# Side-chain swaps in a minibinder against a DUF2203 family protein

The target was a DUF2203 family protein from a Poribacteria bacterium, possibly a single domain of it.

Target sequence: MEEKRYFTVEDANACLPKIKPDIFALQEIREDLEKLHGELKPFIESIPSNGGHKKTLSLMHAGDEFRKIVKRIESHGCHLKGLDPPLLDFPHIRDGKEVYLCWRFGEDEIRFWHEIDSGFSGRKPL

The site was mostly helical. One stretch carried Leu33, His37, Leu40, Phe43, Ile44 and Glu45, and another ran from Thr56 through Leu59, Met60, Phe66 and Arg67 to Glu74. Beside them, a strand and loop spanned Leu80 to Asp84.

The binder had 65 residues and met this site with its first, third and fourth helices.

Starting design: DPFLEYFKNKFPEARELKERAEEAGERGDKEGLRRVYREAMKRPFSDPEKIVIFILVVRELAKLQ

Computed backbone of the complex, before any changes:
Amino acid sequence: MEEKRYFTVEDANACLPKIKPDIFALQEIREDLEKLHGELKPFIESIPSNGGHKKTLSLMHAGDEFRKIVKRIESHGCHLKGLDPPLLDFPHIRDGKEVYLCWRFGEDEIRFWHEIDSGFSGRKPL
Amino acid sequence: DPFLEYFKNKFPEARELKERAEEAGERGDKEGLRRVYREAMKRPFSDPEKIVIFILVVRELAKLQ
Repeated sequence: MEEKRYFTVEDANACLPKIKPDIFALQEIREDLEKLHGELKPFIESIPSNGGHKKTLSLMHAGDEFRKIVKRIESHGCHLKGLDPPLLDFPHIRDGKEVYLCWRFGEDEIRFWHEIDSGFSGRKPL
Repeated sequence: DPFLEYFKNKFPEARELKERAEEAGERGDKEGLRRVYREAMKRPFSDPEKIVIFILVVRELAKLQ
């Protein structure tokens, strides 16, 4: 069971530089997975094979790398909510209630928050 | 299986599809796996849930080869 962490805006902003290398790795592995998806679609849809498609091993490796990257990102206490673009939610307390601070790839700092159930589309300025 | 263990509870909207893929794999039901894949692909592509389902379906199909 993972311990829940609540961030101030300052804490979340201090984490972003530490997370960004894994955000770039996430974007790279996503591109690899998209390529593998296209190559493996015939295998999924019906092409018989006696030993499986050669690209299935590549997918297993890429899938494990994807898991490791997501785990590293979320080990900071945030939640990955999107991939294109990458979106992060940081648990935060606002006026005595739990909310999320919201960061989208390309934003230079935390400037928005949203209620637990509203997501990115409902985000509001700090 | 570290992949499945990590993503088991990450994307609750995809829980049904993940369970169906596991059950189909256990039964040797290749067409059931393909149906799960097709259903997942009807959702928006950028969804991390699609990636997890895609990987799971290929893992299960590869075991049945």

All structures and changes in binding described here were computed, not measured. Each design was made from the best one so far, the current lead, and compared with it. Swaps always name binder residues.

## Arg38Gln/Arg59Ile

Arg38Gln/Arg59Ile probably made no difference to predicted binding. Binder Arg38 had formed a salt bridge with target Glu45, and glutamine replaced it with a hydrogen bond. Ile59 lay against target Met60, as the arginine had, while binder Ile55 picked up target Leu33. Neither arginine appeared essential, although opposing effects could have cancelled. The starting design remained the current lead.

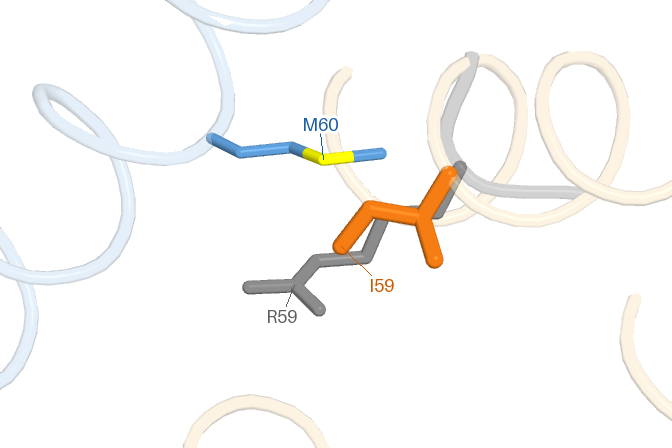
Arg59Ile beside target Met60, with the old side chain in gray, the new one in orange and target residues in blue. Dashes in these pictures mark polar contacts in a single prediction; only those that persist from model to model count as bonds in the text.

## Val58Met

The expected effect of Val58Met was that binding became neither stronger nor weaker. Valine had sat among target Phe43, Ile44, Thr56 and Leu59. The longer methionine kept Ile44 and Leu59 and reached Leu40, but gave up the other two. Nearby, binder Ile55 exchanged partners and binder Leu61 lost its hold on target Phe43 and Ile44. The extra length seemed only to redistribute the packing, and the swap was not kept.

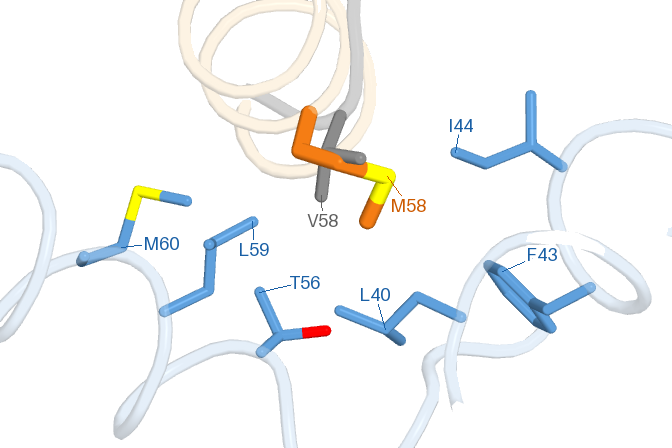
Val58Met among target Leu40, Phe43, Ile44, Thr56, Leu59 and Met60.

## Ile55Glu

The Ile55Glu substitution sharply reduced predicted affinity for the target. Isoleucine had packed against target Leu59, whereas glutamate only grazed Leu59, Met60, Gly63 and Arg67. Binder Pro2, Phe3 and Tyr6 lost packing contacts, and binder Arg59 ended up near the like charge of target Arg67. A carboxylate is costly to remove from water, and this largely nonpolar patch presumably offered little in return. Ile55 stayed.

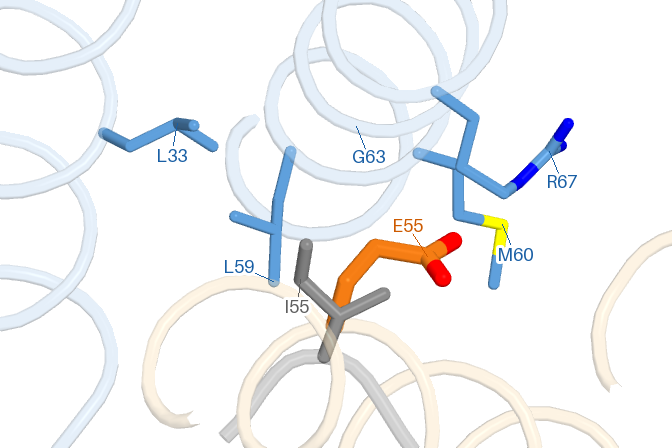
Ile55Glu near target Leu33, Leu59, Met60, Gly63 and Arg67.

## Phe54His

Carrying Phe54His, the modelled complex appeared far less stable than that of the current lead. Phenylalanine had spanned target His37, Leu40, Ile44 and Leu59, but histidine reached only His37 and Leu59. Binder Leu61 and Gln65 also let go of target Phe43, and binder Pro2 left target Arg67. The smaller, more polar ring was evidently a poor filler for this hydrophobic space, so Phe54 was retained.

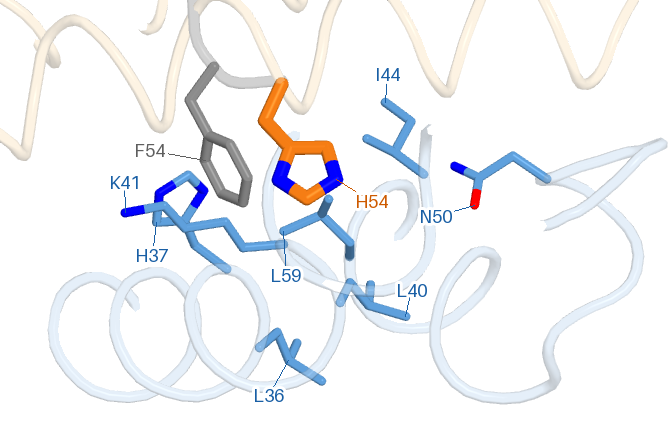
Phe54His with surrounding target residues, including His37, Leu40, Ile44 and Leu59.

## Phe11Tyr/Arg59Met

Phe11Tyr/Arg59Met was predicted to make the binder stickier toward the target. Phe11, in a loop, had made no lasting contact, and tyrosine just brushed target Val70 and Leu80. Met59 continued to pack on target Met60, offering an uncharged partner to a nonpolar side chain. Binder Asp47 gained a hydrogen bond to the backbone of target Asp84, while binder Arg34 lost its packing on target Glu45. Neither swap was tested alone, so the credit could not be divided. This design became the current lead.

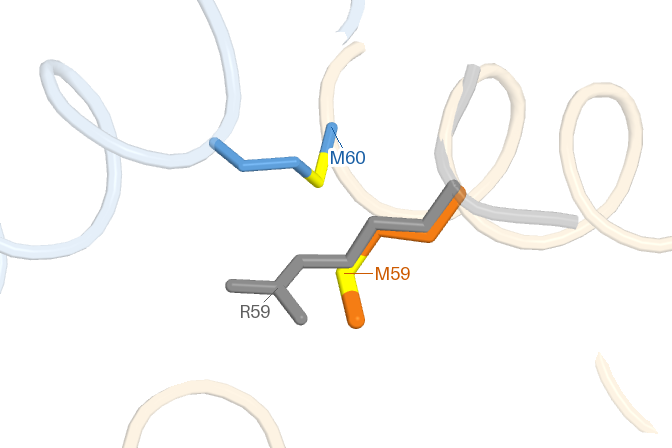
Arg59Met next to target Met60.

## Tyr37Glu/Ser46His

Tyr37Glu/Ser46His was predicted to impair binding severely. Binder Tyr37 had hydrogen-bonded to target His37 and packed on both it and Ile44. Glutamate kept the bond and the Ile44 contact but lost the packing on the histidine. His46, replacing a serine that hardly reached the target, lay against target Leu83 and Asp84 and made a backbone-to-backbone hydrogen bond with Leu83. Its neighbor Asp47, however, lost its contacts with those same residues. Either the missing ring or the rearranged loop contacts could have been responsible, and both swaps were dropped.

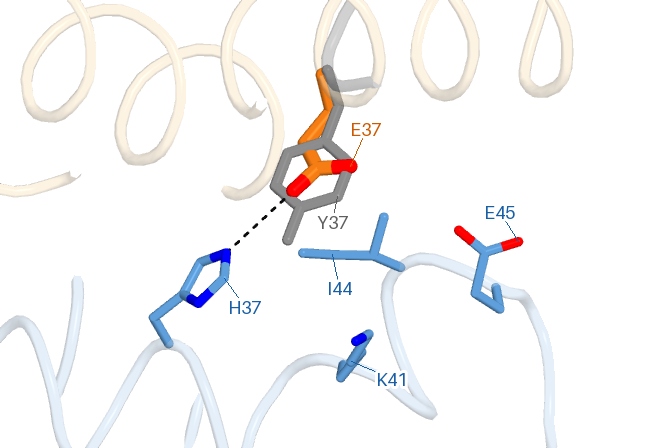
Tyr37Glu facing target His37, Lys41, Ile44 and Glu45.

## Val58Thr

Val58Thr was expected to leave binding about as strong as before. Threonine has nearly the shape of valine, and it kept target Phe43, Ile44 and Leu59. It lost target Thr56, which binder Ala62 took up. Together with the methionine result, this suggested that position 58 tolerated some variation in size and polarity. The current lead was unchanged.

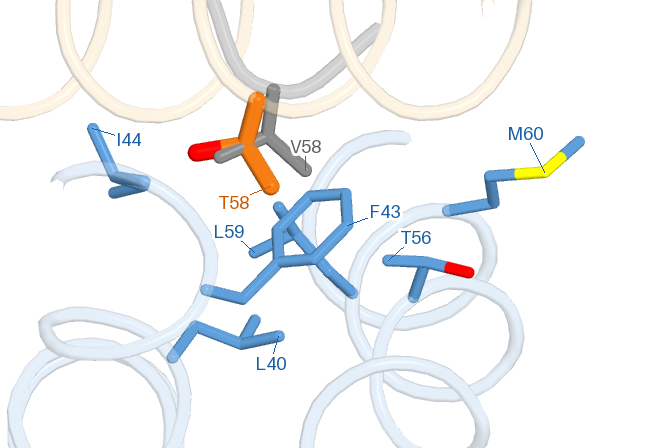
Val58Thr among target Leu40, Phe43, Ile44, Thr56, Leu59 and Met60.

## Tyr6Val

The Tyr6Val substitution greatly lowered computed affinity. Tyrosine had rested on target Arg67 and Lys71 and hydrogen-bonded to Glu74, while valine made no persistent contact. Binder Phe7 also lost target Arg67, and the salt bridge from binder Arg38 and the backbone hydrogen bond from binder Asp47 disappeared. A tyrosine can lay its ring along the hydrocarbon stems of basic residues while its hydroxyl reaches an acid, and valine was presumably too short for either role. Tyr6 was kept.

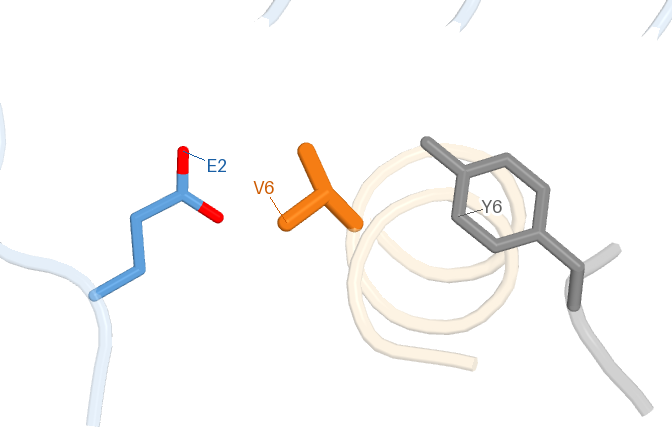
Tyr6Val near target Glu2, with the old binder laid onto the new pose.

## Tyr6Met/Arg34Trp

With Tyr6Met/Arg34Trp, the predicted complex looked less stable than the current lead's. The binder took a different pose, in which Met6 touched target Gly82 and Leu83 instead of Arg67, Lys71 and Glu74. Binder Arg34 had packed on target Ile44 and hydrogen-bonded to its backbone and to target Ser46. Trp34 packed on target Ile44 and Leu59 without those bonds. Losing polar anchors on two helices may have allowed the move, and the design was set aside.

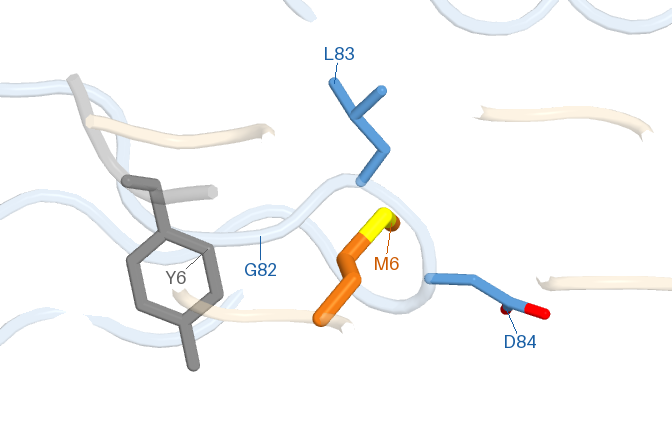
Tyr6Met by target Gly82, Leu83 and Asp84, with the old binder laid onto the new pose.

## Arg34Tyr/Ile51Val

Arg34Tyr/Ile51Val left the binder much less sticky in the prediction. Tyr34 lay against target Glu45 and reproduced neither of the arginine's hydrogen bonds. Ile51 had bridged target Leu33, Phe66 and Leu83, but valine, one carbon shorter, reached only Phe66. The pose shifted, and binder Asp47 and Val58 lost contacts too. Both swaps plausibly contributed, and neither was carried forward.

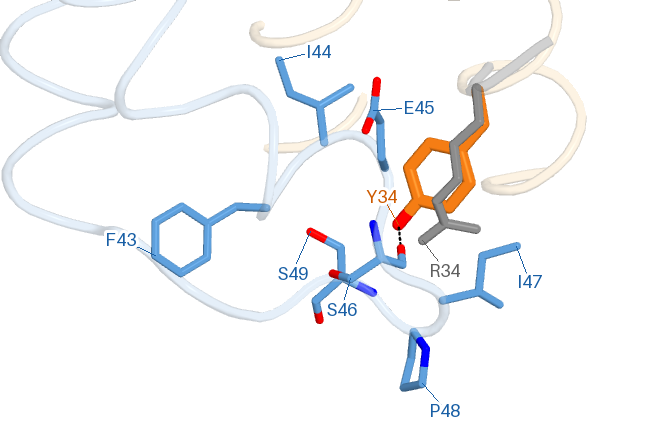
Arg34Tyr alongside the target stretch from Phe43 to Ser49, including Ile44 and Glu45.

## Pro2Asp/Tyr37His

Pro2Asp/Tyr37His probably had no real effect on modelled binding. Asp2 packed on target Arg67 as proline had, with no salt bridge despite the opposite charges. The binder's new histidine preserved the hydrogen bond to target His37 and the packing on target His37 and Ile44. Set against the earlier glutamate, this hinted that a ring mattered at position 37, though both designs carried a second swap. The current lead stood.

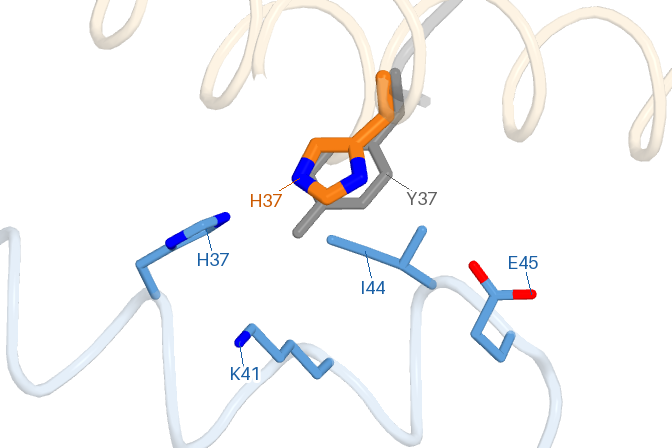
Binder Tyr37His facing target His37, Lys41, Ile44 and Glu45.

## Asp1Ser/Glu26Asp

The expected effect of Asp1Ser/Glu26Asp was stronger binding. Neither position, one at the binder's amino terminus and the other in its second helix, touched the target steadily before or after. The pair removed one negative charge, but the contacts did not explain the gain. The design became the current lead.

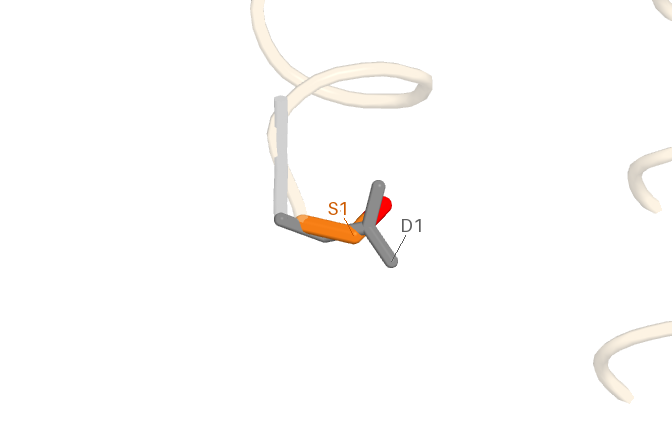
Asp1Ser, with no target residue close enough to be drawn.

## Tyr6Arg/Arg38Pro

The Tyr6Arg/Arg38Pro substitutions cut modelled affinity by a wide margin. Arg6 held none of the tyrosine's contacts, perhaps in part because it brought a positive charge toward target Arg67 and Lys71. Binder Arg38 had by now been only skimming target Glu45, so little direct contact was lost there, but proline may have distorted the third helix. The pose shifted, and binder Pro2, Phe3 and Phe7 all lost packing. Both swaps were discarded.

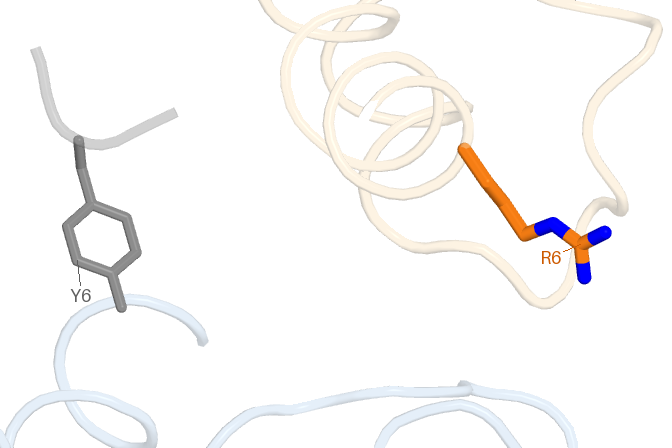
Tyr6Arg, with the old binder laid onto the new pose and no target residue near enough to be drawn.

## Phe7Ala/Ala62Met

Carrying Phe7Ala/Ala62Met, the computed complex appeared much less stable than that of the current lead. Phe7 had covered target Phe66, Arg67 and Val70, and alanine reached none of them. Binder Tyr6 also lost its hydrogen bond to target Glu74. Met62 kept target Thr56 and added Phe43. Removing the large ring was the likelier cause, although the swaps were not separated. The current lead did not change.

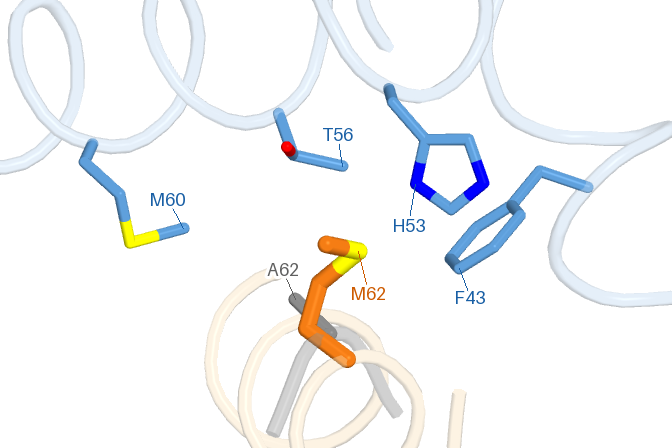
Ala62Met near target Phe43, His53, Thr56 and Met60.

## Arg34Phe/Met41Tyr

Arg34Phe/Met41Tyr was predicted to render the binder far less sticky. Phe34 lost the arginine's hydrogen bonds and only grazed target Ile47, Pro48, Ser49 and Thr56. Tyr41 packed on target His37, Lys41 and Ile44, where methionine had scarcely touched, but the pose shifted and binder Pro2, Asp47 and Pro48 lost contacts. As with tryptophan and tyrosine, an aromatic residue at 34 seemed unable to replace the arginine's long, hydrogen-bonding reach. The design was not kept.

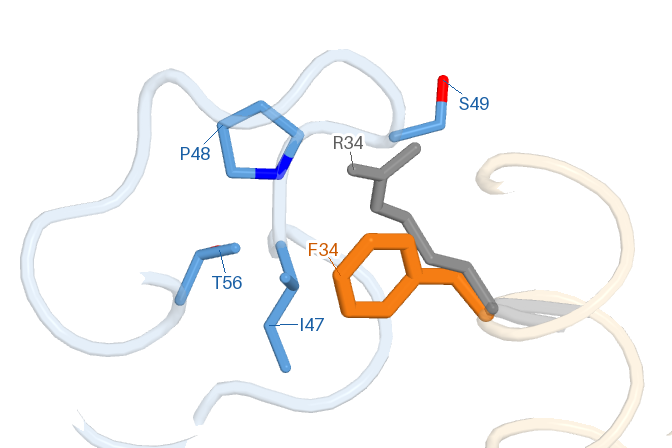
Arg34Phe near target Ile47, Pro48, Ser49 and Thr56, with the old binder laid onto the new pose.

## Pro48Ile

Pro48Ile was predicted to improve binding. Proline, early in the fourth helix, had lain along target Leu80, Lys81, Gly82 and Leu83. Isoleucine kept the two leucines and reached Phe66, trading the lysine and glycine for a more hydrophobic set of partners. Binder Tyr11 and Asp47 gained hydrogen bonds to the backbone of target Leu80 and Leu83, respectively, and binder Ile55 added target Gly63. The branched side chain apparently fitted this nonpolar corner better, and the design became the current lead.

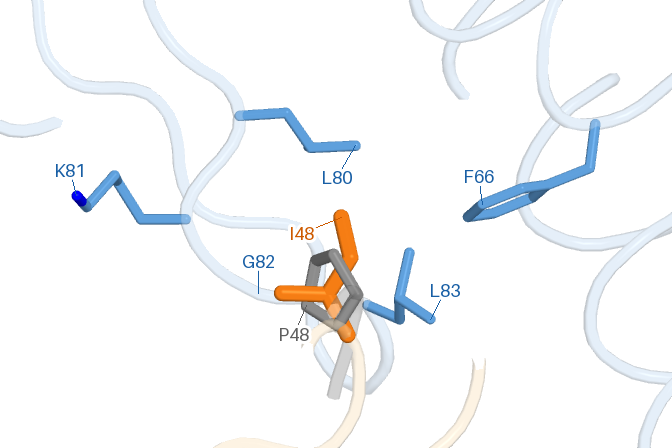
Pro48Ile against target Phe66, Leu80, Lys81, Gly82 and Leu83.

## The final design

The best design overall carried Asp1Ser/Phe11Tyr/Glu26Asp/Pro48Ile/Arg59Met. It was predicted to bind far better than the starting design, and its interface was modelled with confidence.

Final design: SPFLEYFKNKYPEARELKERAEEAGDRGDKEGLRRVYREAMKRPFSDIEKIVIFILVVMELAKLQ

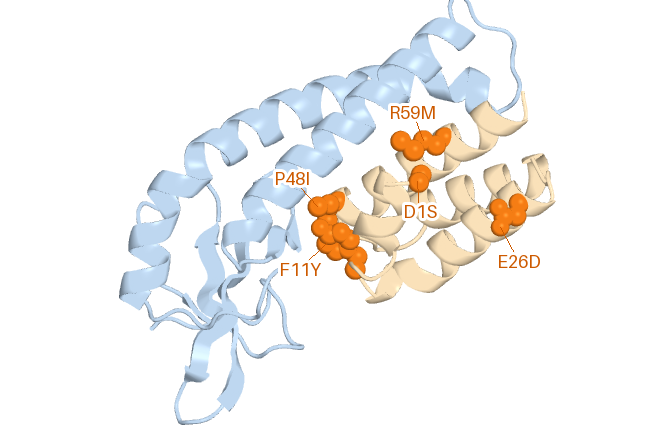
The whole final complex, with the target in pale blue, the binder in pale orange and side chains that differ from the start as orange spheres.

## What this target wants from a binder

The predictions favored a hydrophobic face on the binder's fourth helix: Ile48 and Ile51 toward target Phe66 and Leu83, Phe54 among target Leu40, Ile44 and Leu59, and Ile55 on target Leu59. Position 58 accepted valine, threonine or methionine. Methionine at 59 and tyrosine at 11 were favored as a pair, as were Ser1 and Asp26, for no evident structural reason.

Around that core, they favored aromatic and hydrogen-bonding anchors. Binder Tyr6 linked target Arg67, Lys71 and Glu74, with Phe7 covering target Phe66 and Val70. Binder Arg34 and Asp47 bonded to target backbone, and tyrosine or histidine at binder position 37 met target His37.

The predictions disfavored an acid at 55, a smaller polar ring at 54 and every replacement tried for Tyr6. On the less certain evidence of paired swaps, they also argued against aromatics at 34, glutamate at 37, proline at 38 and shorter side chains at 7 or 51. New contacts did not make up for losing the established anchors.